# An antibody Fv against the small subunit of nitrite reductase

One arginine on the small subunit of NADH-dependent nitrite reductase from Actinomycetota meets this antibody in three ways: through a salt bridge, a hydrogen bond and packing against an aromatic ring. The light chain surrounds it, while the heavy chain faces a nearby run of aspartates.

Target sequence: MTRWTVVCRYDDLIPERGVAALVDGEAVAVFRTHDGVLHALSNTDPFSEASVLSRGIVGDRDGAPTVASPIYKQRFDLRTGTCLDDPDVAVARYPVRVTDGIVEVGGA

Starting Fv: VH: EVTLKESGPALVKPTQTLTLTCTFSGFSLDDSRIGVGWIRQPPGKALEWLANIRSEDKKRYNPSLKNRLTISKDTSKNQVVLTMTNMDPVDTATYYCARLLLLGFDVWGQGTMVTVSS VL: DIQMTQSPSSLSASVGDRVTITCLASEDIYFHLAWYQQKPGKAPKLLIYAADLLQSGVPSRFSGSGSGTDYTLTISSLQPEDFATYYCQQSRKKPWTFGGGTKVEIK

Structure prediction before any mutation:
Amino acid sequence: MTRWTVVCRYDDLIPERGVAALVDGEAVAVFRTHDGVLHALSNTDPFSEASVLSRGIVGDRDGAPTVASPIYKQRFDLRTGTCLDDPDVAVARYPVRVTDGIVEVGGA
Amino acid sequence: EVTLKESGPALVKPTQTLTLTCTFSGFSLDDSRIGVGWIRQPPGKALEWLANIRSEDKKRYNPSLKNRLTISKDTSKNQVVLTMTNMDPVDTATYYCARLLLLGFDVWGQGTMVTVSS
Amino acid sequence: DIQMTQSPSSLSASVGDRVTITCLASEDIYFHLAWYQQKPGKAPKLLIYAADLLQSGVPSRFSGSGSGTDYTLTISSLQPEDFATYYCQQSRKKPWTFGGGTKVEIK
């Protein structure tokens, strides 16, 4: 059974920007891309071990939405969590939904 | 068109070393996101990942078999080679090579059956 | 190692049936899961990657769902060409491991 954590209102999210939330004790980054789609990944940058991915720069690579970590600039696919610069590395992906205008993130 | 094809012996005696070659076309290992992996399947049983190699000669091995496996590439020939030492009858299986793209093996060779018996 | 347990190990179904196959991981895999179809004597074919993304060229009757440790492959209306064995595979942690397979047979 998935436990959902309330994060914020959908309309409070800035397109192409991320926010951080605590979900079952884990830091999770939530992004809204320009097309209005939400993505949720672990906020932990596996290369620096810093909790910073929500502050990364959202971009696009070959049609896939990405976020670049502010530390060493590795890029992560927002849909899958896979690192484009080292494809053997991936960050955790979390369920995310909007119910009555409220953004919720599912725990693992 | 992306293709991969396995070649090597169909019969190997116990303790011998198996060498399998994967010849591929339609892609290169110049792209750091692309790899080639080896997967085996004993008759009537589940698939088992063995090893993979990527464009930067980055190699990964199944830890349960790592002392027996060596993977290498020859980019001039579009080939990936797997060597497996000390073969045993339990290693009898169909061996596949496949392209590793993202988080999956998206194109597979037809497979080659390797029987280990005396 | 992450163990992948598929259920059922086999099932019988008719053309047009809705079929669901489940895959249980021994720990959270955060959507890092693929589904493959394998017909007798043939190599596996990738259907779904990243738990719910449909591979190019795969019919839309196939879908993946789930989260955490529990994942499901659904065939919305079974077709004659769908009788095969299906495998899940986790890619969260090496060694990458496969489920034991689910054989879908004609009833």

All the structures, and every rise or fall in binding, come from computation and have not been checked by experiment. Numbering is sequential along each chain and follows no antibody scheme. Each step modifies the current lead, initially the starting Fv.

## The contacts around target Arg93 and the aspartates

Versus the current lead, light-chain A50D with K94H is predicted to bind far worse. Light-chain Ala50 rests against target Thr80 and hydrogen-bonds through its backbone to target Arg93, while light-chain Lys94 pairs with target Asp88. The variant has no reliable pose. A carboxylate in a snug spot and a lost positive charge are both plausible costs.

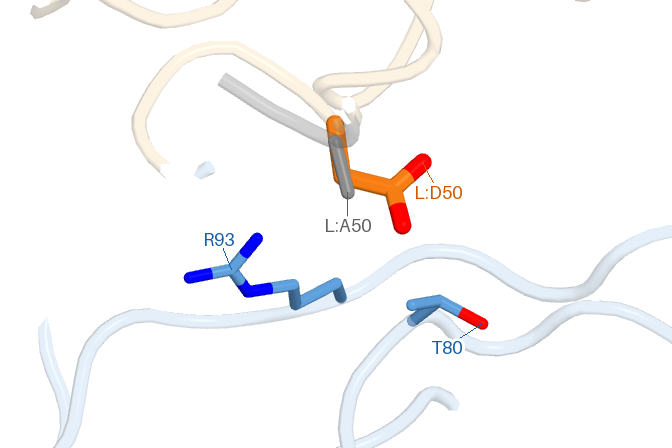
Light-chain A50D beside target Thr80 and Arg93, with the old side chain gray, the new one orange and target residues blue. In every panel, a dashed line is a polar contact in that particular model; the description keeps to bonds found in a majority of the models.

The variant with heavy-chain R33L and light-chain D52Y is expected to hold the target much less tightly. Both original residues form salt bridges, Arg33 to target Asp62 and Asp52 to target Arg93. Neither replacement is charged, which may explain why the complex cannot be placed with confidence.

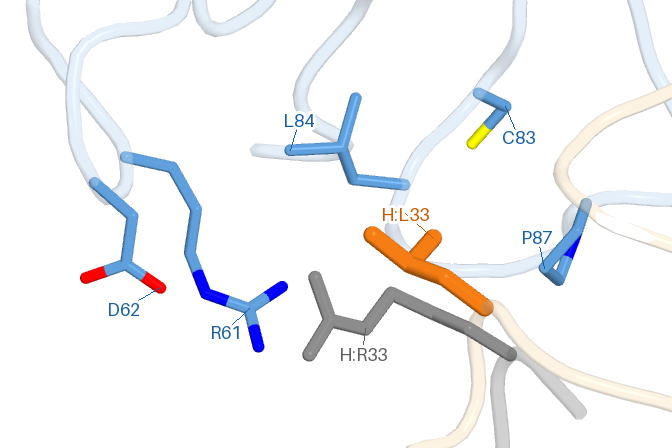
Heavy-chain R33L near target Arg61, Asp62 and Leu84.

Computed affinity after light-chain F31W and R92W turns out far lower. In the lead, light-chain Phe31 lies across target Arg93, Tyr94 and Pro95, and light-chain Arg92 hydrogen-bonds to the backbone of target Ala90. The indoles may be too bulky, but there is no dependable pose to check this against.

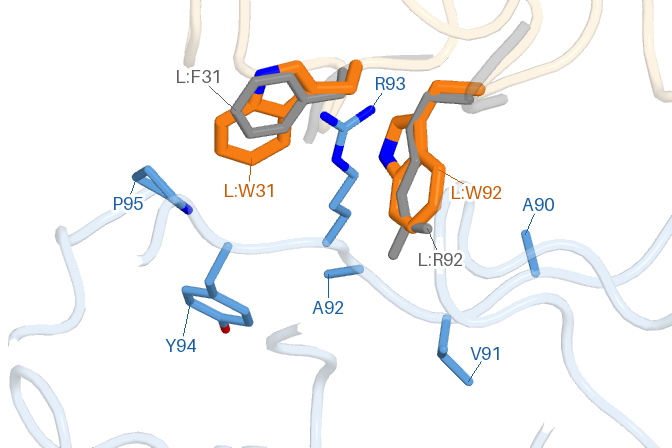
Light-chain F31W and R92W along target Ala90 to Pro95.

Following light-chain D28W and A50Y, the complex shows severely impaired binding in the prediction, and its arrangement is uncertain. Light-chain Asp28 originally touches the target's terminal Ala108. I suspect a tyrosine is hard to fit where alanine meets target Thr80, though the tryptophan could also contribute.

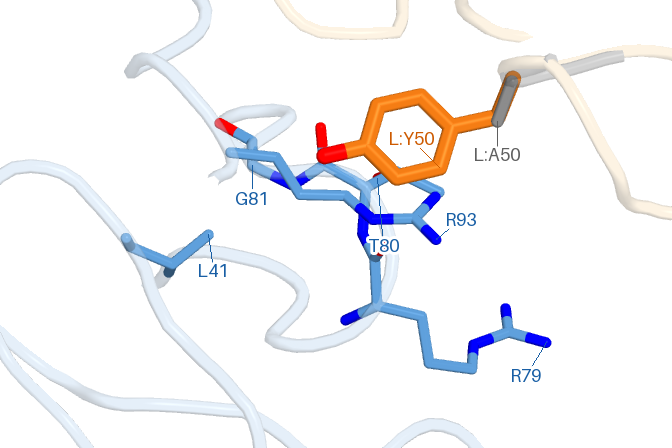
Light-chain A50Y laid onto the earlier pose, near target Arg79, Thr80 and Arg93.

In modelled binding, the light-chain D52S variant is greatly impaired. Serine cannot replace the aspartate's salt bridge to target Arg93, and no convincing pose emerges. Because this change stands alone, it suggests that the charge pair anchors CDR-L2.

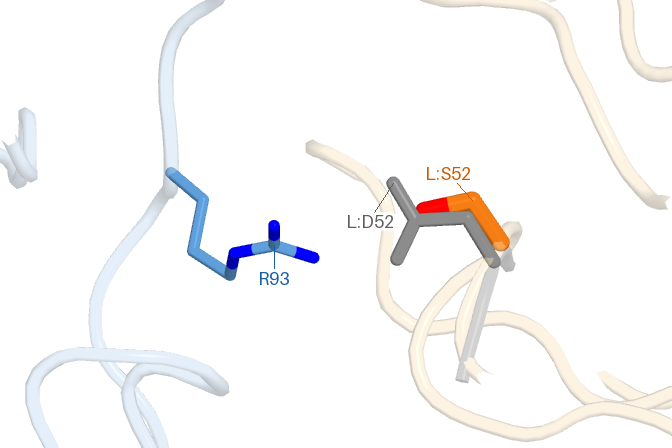
Light-chain D52S opposite target Arg93.

The predicted effect of light-chain L53D on affinity is strongly detrimental. The leucine only grazes target Arg79 and Thr80, and the variant's placement is unresolved. Such light contact does not explain so large a loss.

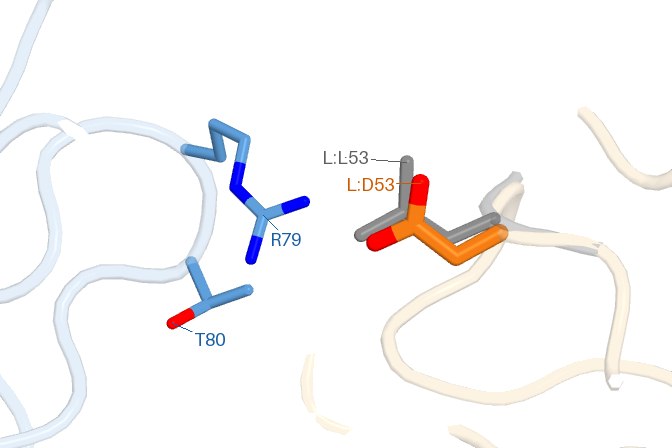
Light-chain L53D laid onto the earlier pose, beside target Arg79 and Thr80.

Against the current lead, light-chain Y30G with D52G is computed to bind far worse, again without a trustworthy pose. The glycines remove a ring that lies on target Ala92, Tyr94 and Ala108, along with the bridge to target Arg93. Losing the aspartate is already costly alone, so this says little about the tyrosine.

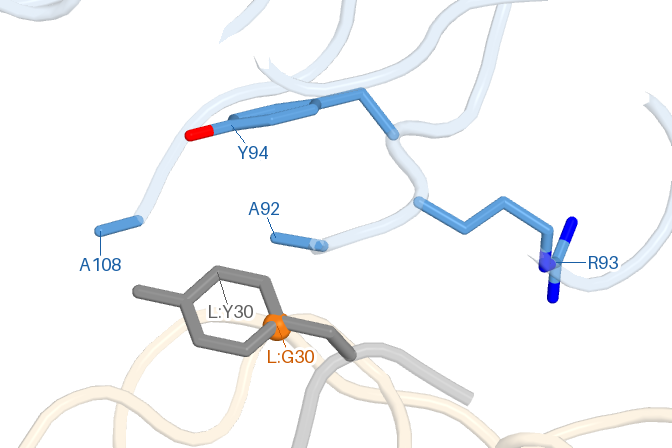
Light-chain Y30G near target Ala92, Tyr94 and Ala108.

## Along the target loop from Asp85 to Pro95

The light-chain R92S variant is predicted to bind less tightly. The arginine's hydrogen bond to the backbone of target Ala90 disappears, and serine, presumably too short, finds no lasting contact. Heavy-chain Ser32 gains a hydrogen bond to the backbone of target Leu84, apparently too little to compensate.

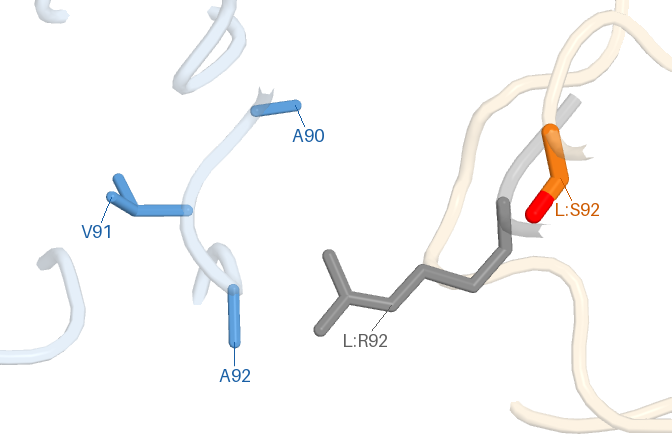
Light-chain R92S beside target Ala90, Val91 and Ala92.

Modelled affinity after heavy-chain S32K and light-chain F31G turns out higher, and both changes enter the current lead. Where the serine only brushes target Pro87, the lysine lies against target Asp85, bringing positive charge to an acidic stretch. The glycine gives up most of the ring's contact with target Arg93 to Pro95. Meanwhile, light-chain Tyr30 gains a backbone-to-backbone hydrogen bond with target Arg93, light-chain Tyr49 meets target Thr80, and light-chain Ser67 hydrogen-bonds to target Thr2. This step cannot divide the credit.

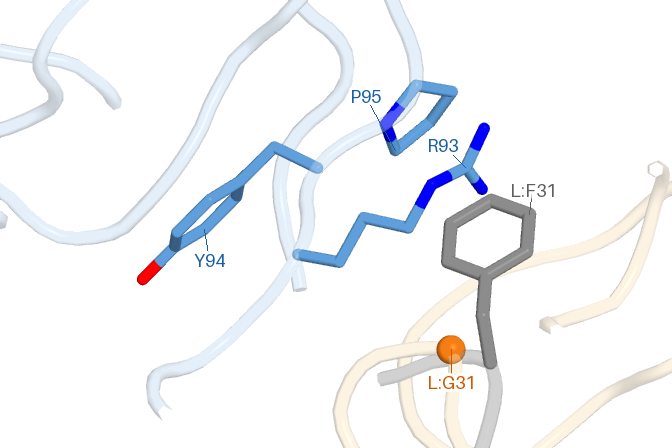
Light-chain F31G over target Arg93, Tyr94 and Pro95.

Following heavy-chain R54Y and light-chain Y30H, the complex shows improved predicted binding, and both are carried forward. Heavy-chain Tyr54 trades a salt bridge with target Asp88 for a hydrogen bond and covers both that residue and Pro87. Heavy-chain Arg60 also settles against the same aspartate. Light-chain His30 keeps the contacts with target Ala92 and the Arg93 backbone and adds target Tyr94. Closer packing at either site could account for the gain.

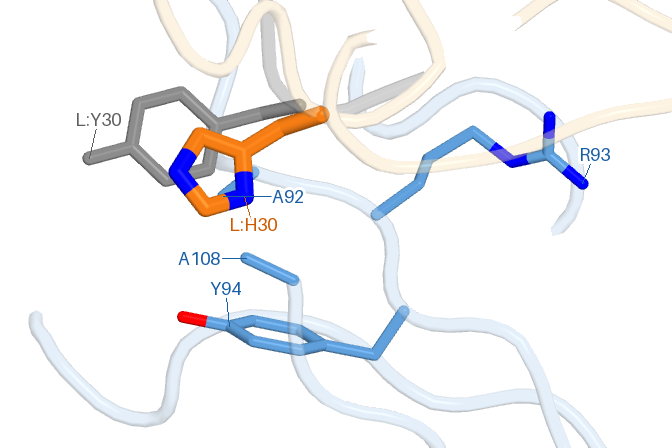
Light-chain Y30H beside target Ala92, Arg93 and Tyr94.

In computed binding, the variant with light-chain D28W and A50N is impaired. The tryptophan spreads over target Pro95, Gly107 and Ala108, where aspartate hardly makes contact, and the asparagine retains alanine's partners. Elsewhere, despite some new hydrogen bonds, heavy-chain Arg33 loses its bridge to target Asp62 and light-chain Tyr49 leaves target Thr80. The added bulk may shift the whole Fv.

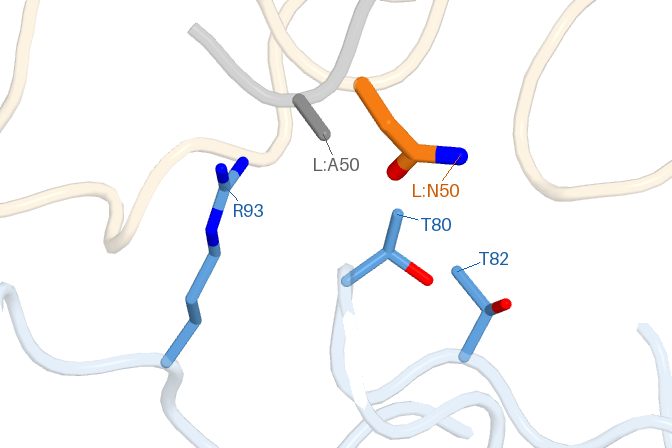
Light-chain A50N near target Thr80, Thr82 and Arg93.

The expected effect of light-chain H30Y with H32F is detrimental. The tyrosine keeps target Ala92 and reaches Ala108, but loses Tyr94 and the backbone bond to Arg93. The phenylalanine lies along target Ala90 to Ala92, yet cannot reproduce histidine's hydrogen bond to the Val91 backbone. This exposed main chain seems to prefer polar partners.

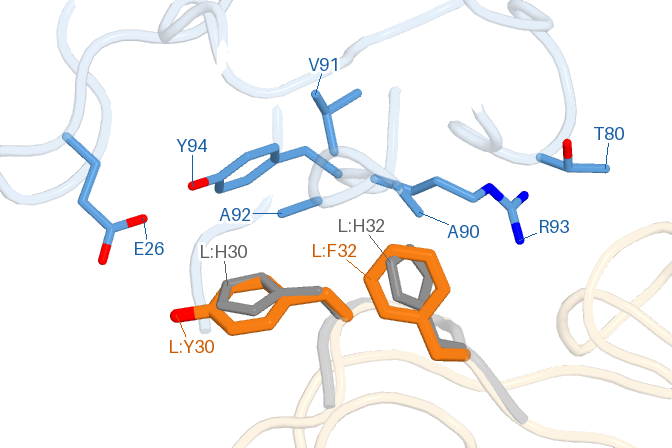
Light-chain H32F and H30Y with target Thr80 and Ala90 to Tyr94.

Versus the current lead, light-chain A51R is predicted to bind worse. The alanine scarcely reaches target Arg93, whereas arginine puts a second positive charge close to it. Repulsion is the likely cause, and although new contacts form elsewhere, light-chain His30 loses its backbone bond to target Arg93 and its contact with Tyr94.

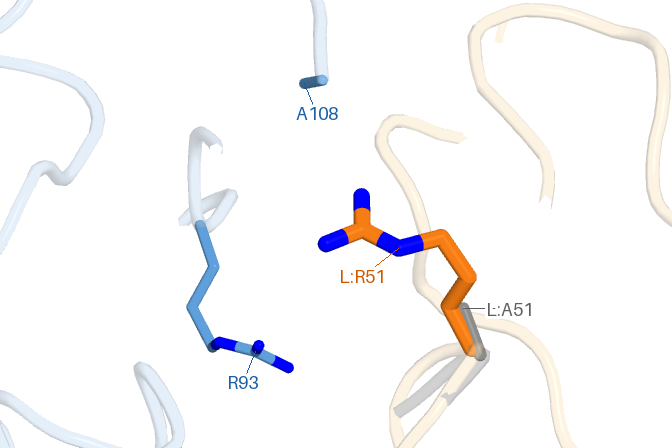
Light-chain A51R with target Arg93 and Ala108, the old binder laid onto the new pose.

The variant with heavy-chain K58H and light-chain L53Q is modelled as binding less tightly. The lysine bridges both target Asp86 and Asp88, while the shorter, mostly neutral histidine only touches and hydrogen-bonds to Asp88. Glutamine rests on target Arg79 as leucine does, so the lost salt bridges are the likelier explanation, although neither change is tested alone.

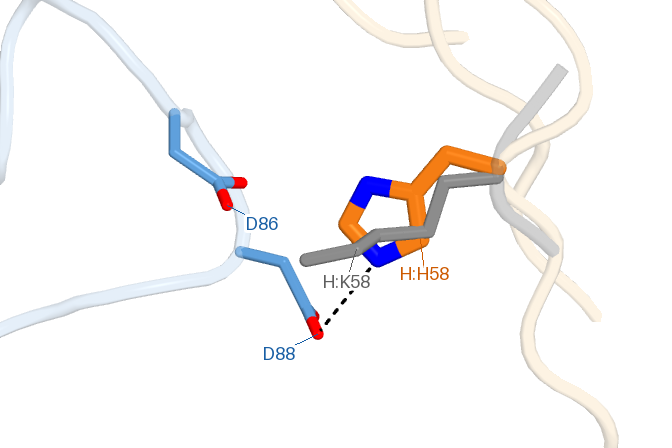
Heavy-chain K58H facing target Asp86 and Asp88.

Predicted affinity after light-chain G31F turns out higher, making this the current lead. The restored ring again covers target Arg93, Tyr94 and Pro95, a surface glycine leaves nearly bare. Light-chain His32 gains a hydrogen bond to the backbone of target Thr80, and light-chain His30 now bonds to the target Arg93 backbone through its side chain. In hindsight, the earlier paired gain probably comes from heavy-chain S32K, though the surrounding residues have since changed.

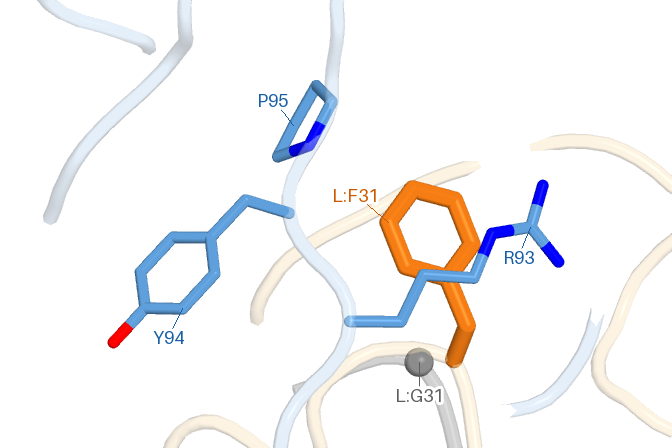
Light-chain G31F over target Arg93, Tyr94 and Pro95.

## The heavy-chain loops and CDR-L3

Following heavy-chain Y54L, the complex shows impaired binding in the model. Leucine still covers target Pro87 and Asp88 but has no hydroxyl for the hydrogen bond. Heavy-chain Asn52 picks up a bond to target Asp88, while heavy-chain Lys58 loses its salt bridge there and heavy-chain Arg60 its packing. The tyrosine may help organize this whole cluster.

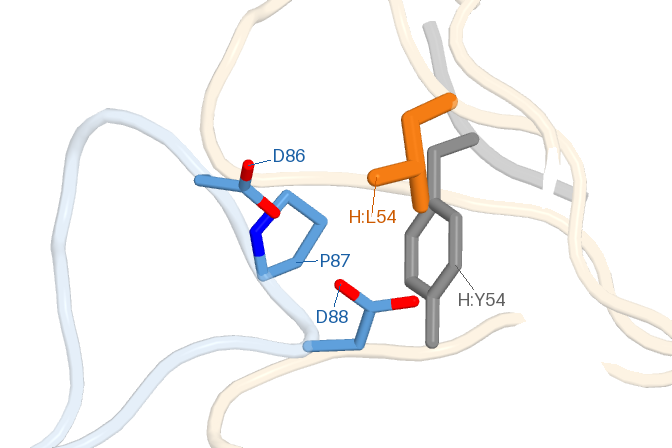
Heavy-chain Y54L beside target Asp86, Pro87 and Asp88.

As for predicted binding, the variant with heavy-chain R33G and light-chain Y49N is impaired. Glycine merely skims target Leu84, Asp85 and Pro87, and the arginine's bridge to target Asp62 is gone. That bridge may be worth the arginine's closeness to the like-charged target Arg61. However, the framework asparagine also drops the tyrosine's faint contact with target Arg79 and Thr80.

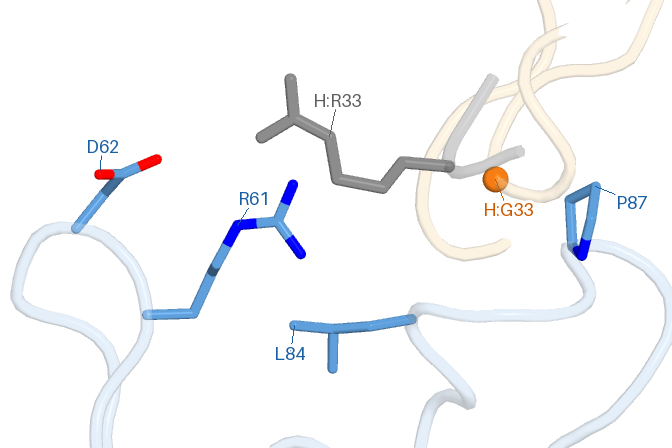
Heavy-chain R33G near target Arg61, Asp62, Leu84 and Pro87.

The computed effect of light-chain R92N on affinity is detrimental. In this lead the arginine leans on target Ala92, whereas asparagine makes no persistent contact. Light-chain His30 also loses its bond to the target Arg93 backbone. As with serine here, insufficient reach is a reasonable reading.

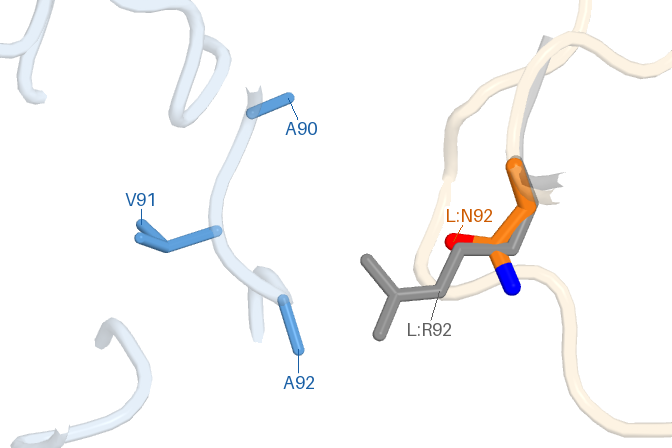
Light-chain R92N beside target Ala90, Val91 and Ala92.

## The interface as a whole

The best design overall carries heavy-chain S32K and R54Y and light-chain Y30H, with light-chain Phe31 back in place. It is predicted to bind far better than the starting Fv, through a confidently modelled interface.

Final Fv: VH: EVTLKESGPALVKPTQTLTLTCTFSGFSLDDKRIGVGWIRQPPGKALEWLANIYSEDKKRYNPSLKNRLTISKDTSKNQVVLTMTNMDPVDTATYYCARLLLLGFDVWGQGTMVTVSS VL: DIQMTQSPSSLSASVGDRVTITCLASEDIHFHLAWYQQKPGKAPKLLIYAADLLQSGVPSRFSGSGSGTDYTLTISSLQPEDFATYYCQQSRKKPWTFGGGTKVEIK

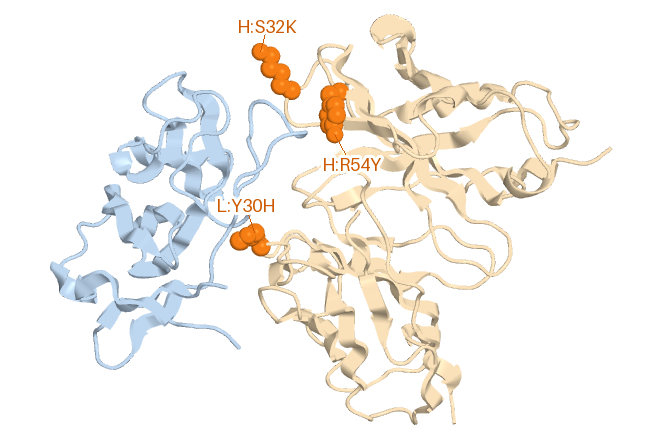
The final complex, with the target pale blue, the Fv pale orange and side chains that differ from the start as orange spheres.

The predictions favor positive charge opposite the target's aspartates: heavy-chain Arg33 for Asp62, heavy-chain Lys58 for Asp86 and Asp88, and heavy-chain Arg60 and light-chain Lys94 for Asp88. Heavy-chain Lys32 fits that pattern, on indirect evidence. At heavy-chain position 54, a tyrosine that both packs and hydrogen-bonds does better than leucine.

Around target Arg93, they favor an aspartate at light-chain position 52, a phenyl ring at 31, and histidines at 30 and 32 that can bond to the target's backbone. They also favor keeping the light chain's small Ala50 and Ala51, its Leu53 and its long Arg92.

Changes to avoid, on these predictions, are positive charge beside target Arg93, aspartate at light-chain position 53, short side chains at light-chain position 92, and removing a salt bridge with nothing in its place. Extra bulk at light-chain positions 28 and 50 also fares poorly, though it is only tried in paired changes.